Interviewer: The target is the C-terminal dimerisation domain of a bacterial MutL protein: MEEPAPDHPLGAARAQVHATYIVTQTADGLVIVDQHAAHERIVYERMKAELLSGTVRSQGLLLPEVVELNEASVDRLAARQAELGELGLELEPFGPGAVVVRGVPALLGQSDVPGLVQDLADALAEWDDARPLTERLAHVCATMACHGSVRAGRRLNAAEMDALLRSMEATPNAGQCNHGRPTYVELKLSDIEKLFQRR

The starting binder is a nanobody, numbered sequentially along its chain: EVQLVESGGGLVQPGGSLRLSCTASGMFFGIKAMGWYRQAPGNQRELAATIFSSGGTNYADSVKGRFTISRDKNTVYLQMNSLKPEDTAVYYCHLNAISLDGNLADYWGQGTQVTVSS

The two are predicted to dock like this:
Amino acid sequence: MEEPAPDHPLGAARAQVHATYIVTQTADGLVIVDQHAAHERIVYERMKAELLSGTVRSQGLLLPEVVELNEASVDRLAARQAELGELGLELEPFGPGAVVVRGVPALLGQSDVPGLVQDLADALAEWDDARPLTERLAHVCATMACHGSVRAGRRLNAAEMDALLRSMEATPNAGQCNHGRPTYVELKLSDIEKLFQRR
Amino acid sequence: EVQLVESGGGLVQPGGSLRLSCTASGMFFGIKAMGWYRQAPGNQRELAATIFSSGGTNYADSVKGRFTISRDKNTVYLQMNSLKPEDTAVYYCHLNAISLDGNLADYWGQGTQVTVSS
């Protein structure tokens, strides 16, 4: 494995443990990254930045996807169609028991479209329309970011792990997950040496 | 500071019409959405209609087909037709805009009373 590059503050990926954590080597220690929480934060912050500059970029699906839902869920999604469009989700009613999805936020990549749509329908059912628009948009962004994140149980190769680290370094607030917990912790070499009763 | 000035409320009989307007002024960079929320006595504030700068609109189910939202620059309008007693509420103008610190922010008017009674 190569020494960390000088311009990589989170260092070089060395291992993935429990298919959930990435261990890195930095210039003066190591970092342990919660890969799911980090990716969720990266996706969320990127979507928020795109929303501030316009609308979130949408990627057209190769084939539009019909998602079957109960009628109440279809109605809830249809009532927020314009709001979801601002966040890059292009859908419309497809009869009383389905929606058709033509585009998803580009940042989500290849995601589970039926799962995403169902989770959003559920989130909208539980969310009070009385809340300010800023809070509603943030909530939908967070729901979508969960589907774009690297899921626990997925093994990453070295290039994928390093790519995550570089994305974290380019992302504001990447040190906290969407719930305010740390996405990584650092252990300095000096602290490691104390544990082994070295200098 | 950002100000929202509503007008057009009043007393009207069932089946009547009112047109609300609201003008946003002050220091902000760009409008993301404008809209109307309403609050009847004893109830939570609820969304009535929103119009995004992209042109998309959302309506509450209870007002679809009867209310029409539109916007001209910094002024939003709500045309309310076929009014019912259950539409009685204080109607609040809403602005979602990019504030001077670069974040989305929500701003509210003082509200205008709409009363529908026979």

How does it sit?

Designer: The structures and effects here are all computed, with each predicted interface assessed and nothing measured. The binder's CDR3 lies against the target's Leu51, Leu52 and the Pro132 to Thr134 stretch, while CDR2 meets the helix carrying Ala82 and Glu86. CDR1's Lys32 forms a salt bridge with Glu86, and framework residues Tyr37 and Trp108 also reach the target. This design is our first reference, the best so far against which each mutant is compared.

Interviewer: What happens with G56S in CDR2 and N96F in CDR3?

Designer: Computed binding drops sharply, and no reliable pose emerges. The binder's Gly56 only grazes target Ala82, whereas Asn96 rests against Leu133 and hydrogen-bonds to Thr134. Phenylalanine cannot make that bond and may be too bulky, though serine could also contribute.

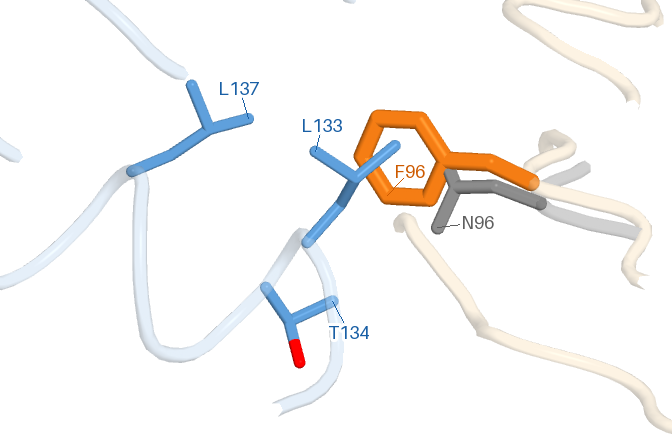
N96F near target Leu133, Thr134 and Leu137, with the old side chain gray, the new one orange and target residues blue. In every panel, a dashed line is a polar contact in that particular model; a bond that most other predictions lack is treated as absent in the text.

Interviewer: And G56F with D106L in CDR3?

Designer: The predicted effect is strongly negative, with the placement uncertain. The binder's Asp106 lies against target Pro132 and hydrogen-bonds to the backbone of Leu133 and Thr134, plus Thr134's side chain. A carboxylate suits such a cluster of donors, which leucine's side chain cannot satisfy. Phenylalanine at 56 might also crowd Ala82.

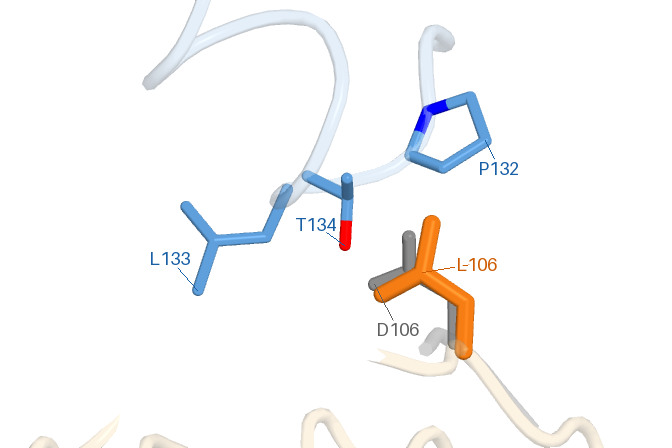
D106L, overlaid on the reference pose, with target Pro132, Leu133 and Thr134.

Interviewer: How about G102N and A105V, both in CDR3?

Designer: Computed binding goes up, so this becomes the reference. Before and after, binder position 102 merely brushes target Leu52, and 105 brushes Thr134. The contacts don't explain the gain, though the loop may be steadier.

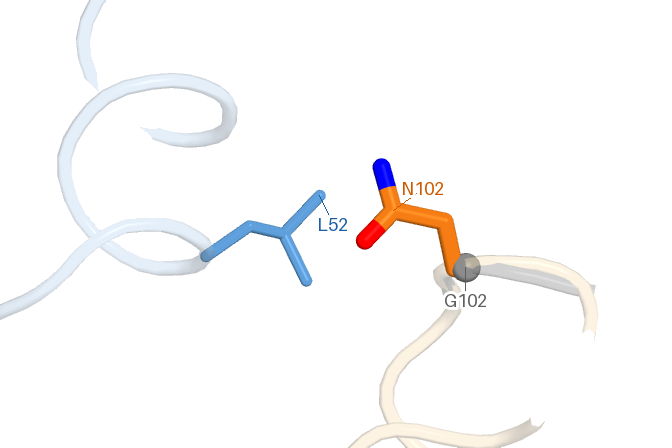
G102N beside target Leu52.

Interviewer: What about N58R and Y59R in CDR2, with L104R in CDR3?

Designer: They are predicted to weaken binding greatly, leaving no dependable pose. The binder's Asn58 touches target Arg80 and bonds to Ala82's backbone, Tyr59 skims Ala79, and Leu104 nestles against Leu51 and Leu52. Arginine plausibly fits poorly both beside Arg80 and among those leucines.

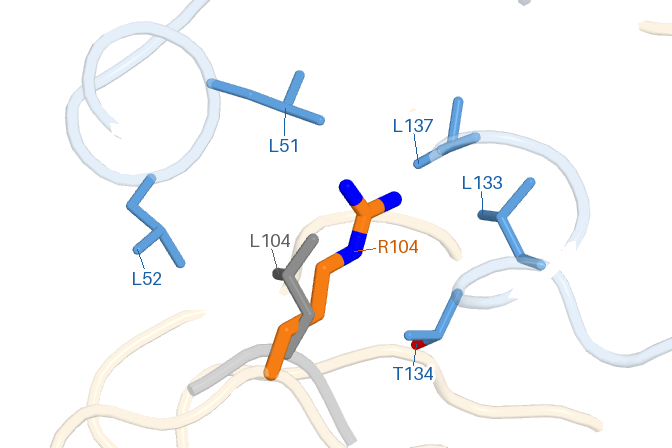
L104R, overlaid on the reference pose, with target Leu51, Leu52, Leu133, Thr134 and Leu137.

Interviewer: Suppose G56S comes with V105G?

Designer: Computed binding falls steeply, and the pose is unresolved. These binder positions have only glancing contact with target Ala82 and Thr134, so lost contacts explain little. Position 56 may need glycine's backbone freedom, or glycine at 105 may loosen CDR3.

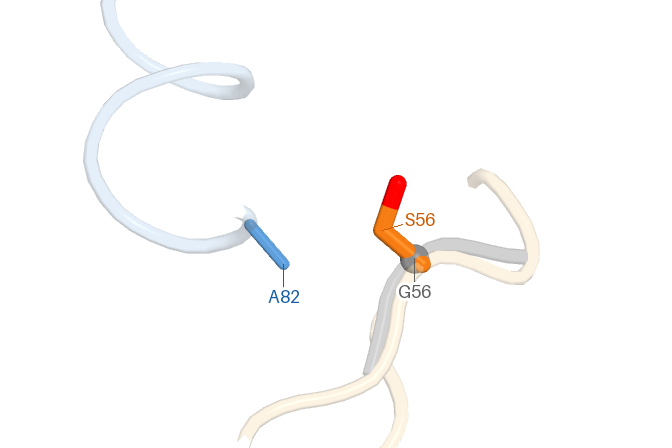
G56S, overlaid on the reference pose, beside target Ala82.

Interviewer: And N96H with D106L?

Designer: That pair is predicted to be very harmful, with no trustworthy pose. Leucine again removes the binder carboxylate that engages target Leu133 and Thr134. Histidine can hydrogen-bond, but its ring may not fit where Asn96 meets those same residues.

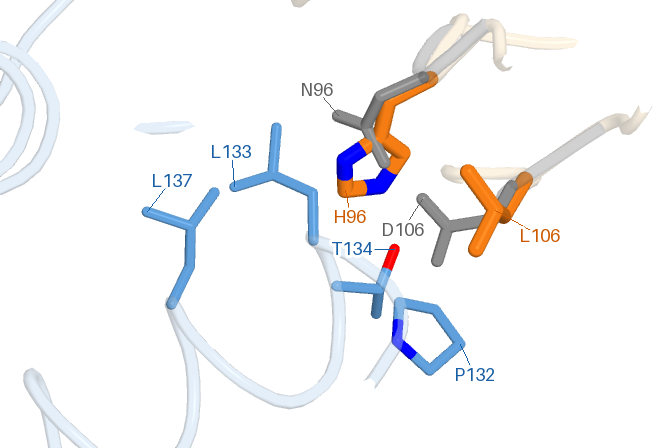
D106L and N96H, overlaid on the reference pose, with target Pro132, Leu133, Thr134 and Leu137.

Interviewer: What do N58Y, N96L and CDR3's I98V do?

Designer: Together they are predicted to strengthen binding, and the reference takes all three. The binder's Tyr58 gives up the Ala82 contacts, lies along target Ala79 and Arg80, and hydrogen-bonds to Asp129. Leu96 trades a hydrogen bond for nonpolar contact with Leu133 and Thr134, so that bond appears dispensable. Val98 keeps isoleucine's contact with Leu52.

Elsewhere, binder Tyr37 switches its hydrogen bond from target Arg136 to Leu133's backbone, and framework Leu47 pairs backbone to backbone with Asp129. Lys32 loses its Glu86 salt bridge and its packing against Leu51. No single edit can take the credit.

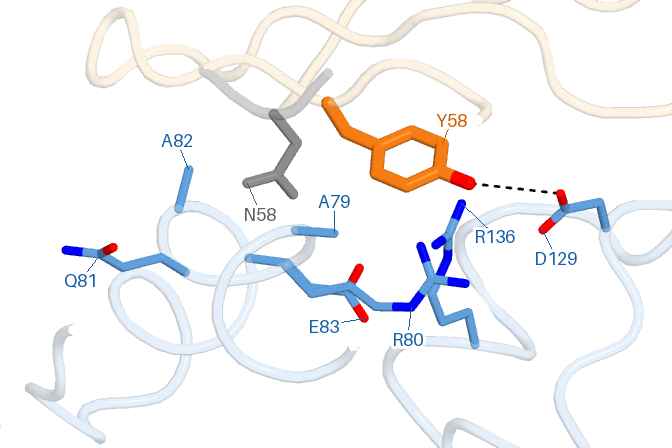
N58Y among target Ala79, Arg80, Ala82, Asp129 and nearby residues.

Interviewer: How do K32Q, F52P and L96F fare?

Designer: Computed binding goes far down, and the binder finds no convincing placement. In the reference, its Lys32 bonds to the backbone of target Leu51 and Gly54, and CDR2's Phe52 spans Ala82, Glu83, Glu86 and Leu133. Proline likely forfeits that broad packing, glutamine shortens the reach at 32, and phenylalanine may overfill 96.

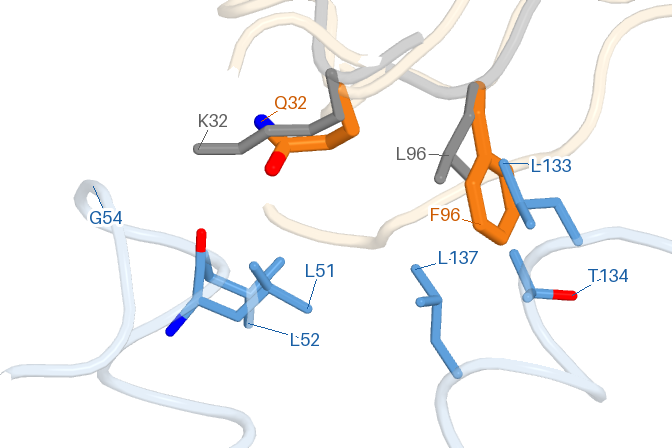
K32Q and L96F, overlaid on the reference pose, with target Leu51, Leu52, Gly54, Leu133, Thr134 and Leu137.

Interviewer: What about S54D in CDR2, with L104I and D106S?

Designer: The predicted effect is heavily negative, and the pose is in doubt. The binder's Ser54 hydrogen-bonds to target Glu86, which aspartate would probably repel. Isoleucine changes the shape facing Leu51 and Leu52, and serine may be too short to reproduce Asp106's bonds to Thr134.

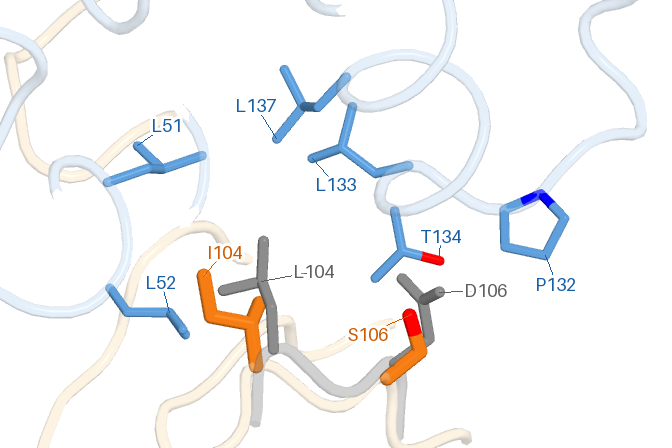
L104I and D106S, overlaid on the reference pose, with target Leu51, Leu52, Pro132, Leu133, Thr134 and Leu137.

Interviewer: And Y58K, L96W and D106P?

Designer: These are predicted to weaken binding severely, without a credible pose. Lysine replaces the binder ring lying along target Ala79 and Arg80. Tryptophan may crowd Leu133 and Thr134, while proline removes the carboxylate at 106 and constrains the backbone.

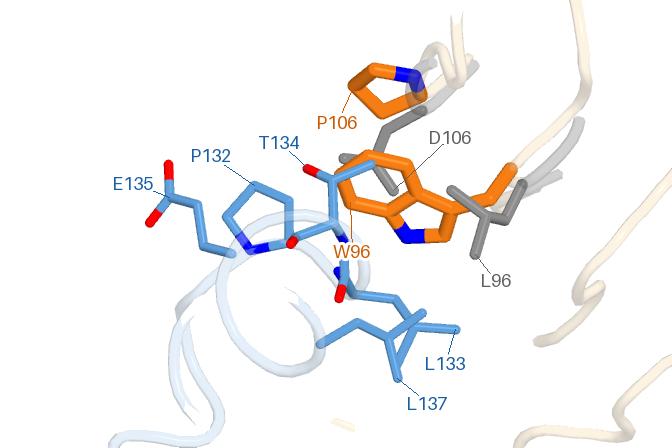
L96W and D106P, overlaid on the reference pose, with target Pro132 through Glu135 and Leu137.

Interviewer: Then T57S in CDR2, with Y58R and D106S?

Designer: Computed binding plunges, and no pose can be trusted. The binder's Thr57 hardly meets target Ala82, so suspicion falls more on placing arginine near Arg80 and losing Asp106's grip on Thr134.

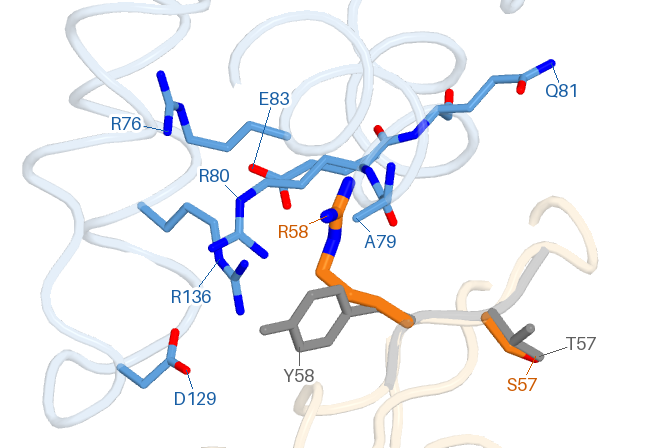
Y58R and T57S, overlaid on the reference pose, with target Ala79, Arg80, Asp129 and nearby residues.

Interviewer: What if L96M and L104Y come together?

Designer: They are predicted to be highly harmful, with the pose unsettled. The binder's Leu96 lies against target Leu133 and Thr134, and Leu104 against Leu51 and Leu52. Both replacements are largely hydrophobic, which suggests that shape matters too.

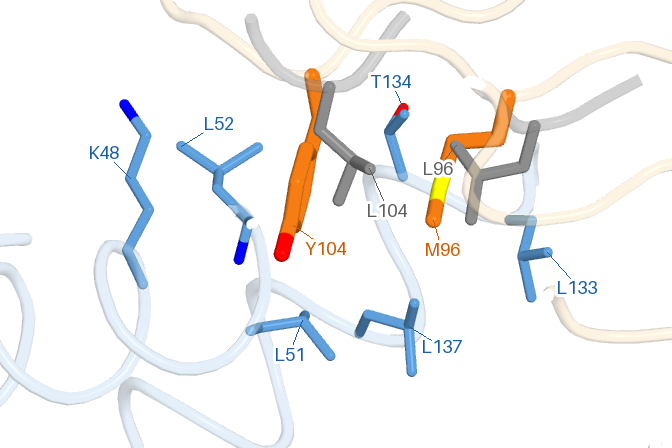
L104Y and L96M with target Lys48, Leu51, Leu52, Leu133, Thr134 and Leu137.

Interviewer: How about S54T and Y58W?

Designer: Computed binding goes down a long way. The binder's Thr54 keeps the bond to target Glu86. Trp58 touches Arg80 and Asp129, exchanging tyrosine's hydrogen bond with Asp129 for one to Ala79's backbone, and Leu104 gains contact with Thr134. These changes don't account for so large a drop.

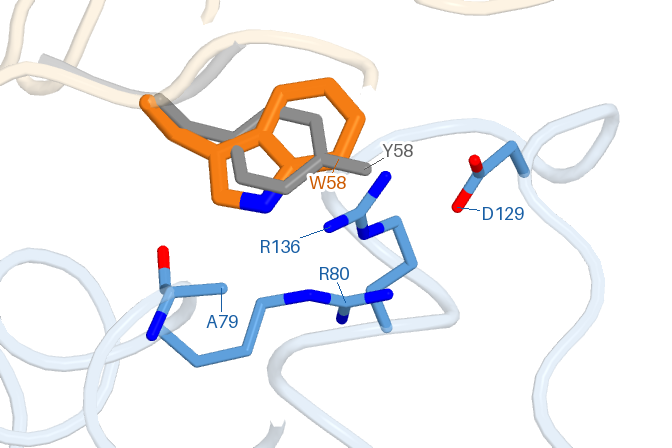
Y58W with target Ala79, Arg80, Asp129 and Arg136.

Interviewer: And F52W and Y58N, with N103L in CDR3?

Designer: The combination is predicted to be harmless but no better, so the reference stays. The binder's Trp52 gains target Leu137 and leaves Ala82, keeping Glu83, Glu86 and Leu133. Asn58 bonds only to Ala79's backbone, while position 103 still skims Leu52. Tyr37 and Leu47 lose their bonds to the target backbone, so gains and losses may cancel.

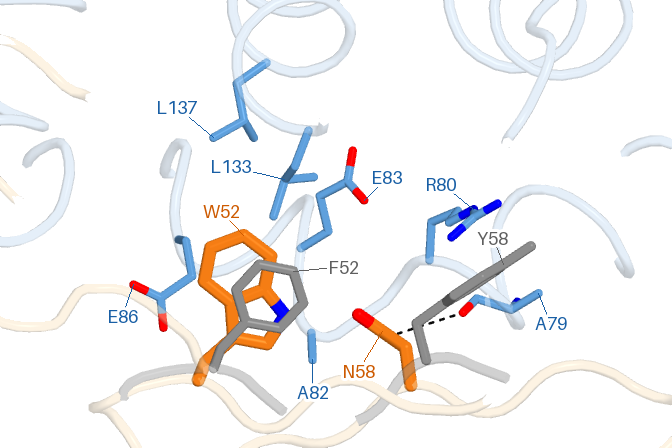
F52W and Y58N with target Ala79, Arg80, Ala82, Glu83, Glu86, Leu133 and Leu137.

Interviewer: What does S54T do with T57D?

Designer: The predicted effect is negative. The binder's Thr54 keeps its hydrogen bond to target Glu86 and adds packing there, while Asp57, like threonine, just grazes Ala82. Negative charge near this helix's glutamates may be unwelcome, though S54T could also be responsible.

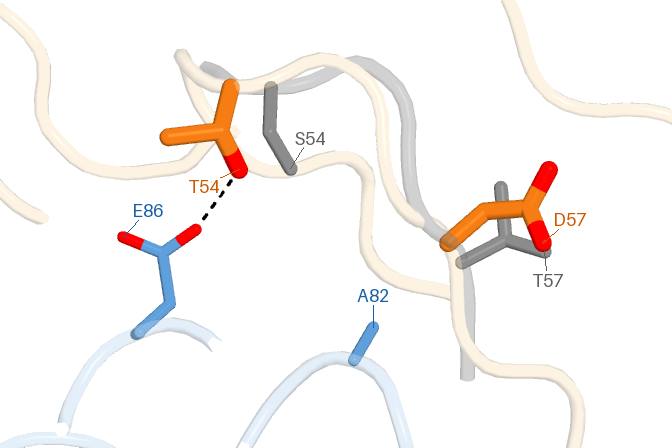
S54T and T57D beside target Ala82 and Glu86.

Interviewer: And F29R in CDR1, with T57K and N103E?

Designer: This mutant is predicted to be helpful and becomes the reference. Binder position 29 has no lasting target contact either way, 57 still brushes target Ala82, and 103 brushes Leu52. Tyr58 even loses its bond to Asp129, so contacts don't explain the gain. Lysine might complement the acidic helix, but its effect isn't isolated.

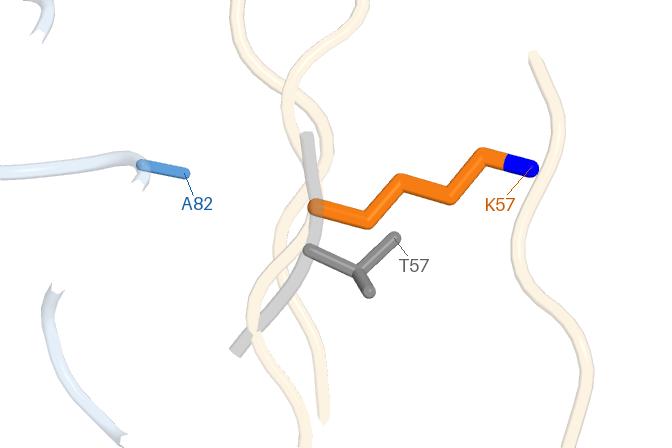
T57K beside target Ala82.

Interviewer: Which design is best overall?

Designer: That one, carrying F29R, T57K, N58Y, N96L, I98V, G102N, N103E and A105V. Its computed binding is far above the start's, and its interface is confidently predicted.

Its sequence is: EVQLVESGGGLVQPGGSLRLSCTASGMFRGIKAMGWYRQAPGNQRELAATIFSSGGKYYADSVKGRFTISRDKNTVYLQMNSLKPEDTAVYYCHLLAVSLDNELVDYWGQGTQVTVSS

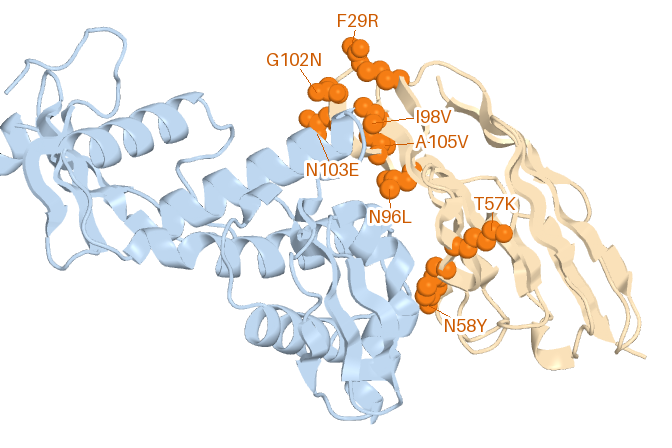
The final complex, with the target pale blue, the binder pale orange and side chains that differ from the start as orange spheres.

Interviewer: What does this target want from a binder?

Designer: The predictions favor surrounding the target's Pro132 to Thr134 stretch. The binder's Asp106 supplies hydrogen bonds and Tyr37 engages the backbone, while His94, Leu96 and Trp108 provide packing. Binder Val98 and Leu104 offer aliphatic surfaces to target Leu52, and Lys32 reaches the backbone of Leu51 and Gly54. Facing the target's Ala79 to Glu86 helix, the binder does best with an aromatic at 52, serine at 54 and tyrosine at 58, though asparagine there appears tolerable.

The predictions argue against replacing binder Gly56, Leu104 or Asp106, and against rings at 96, positive charge at 58, or acidic residues at 54 and 57. Every edit comes with others, however, so these preferences remain inferences.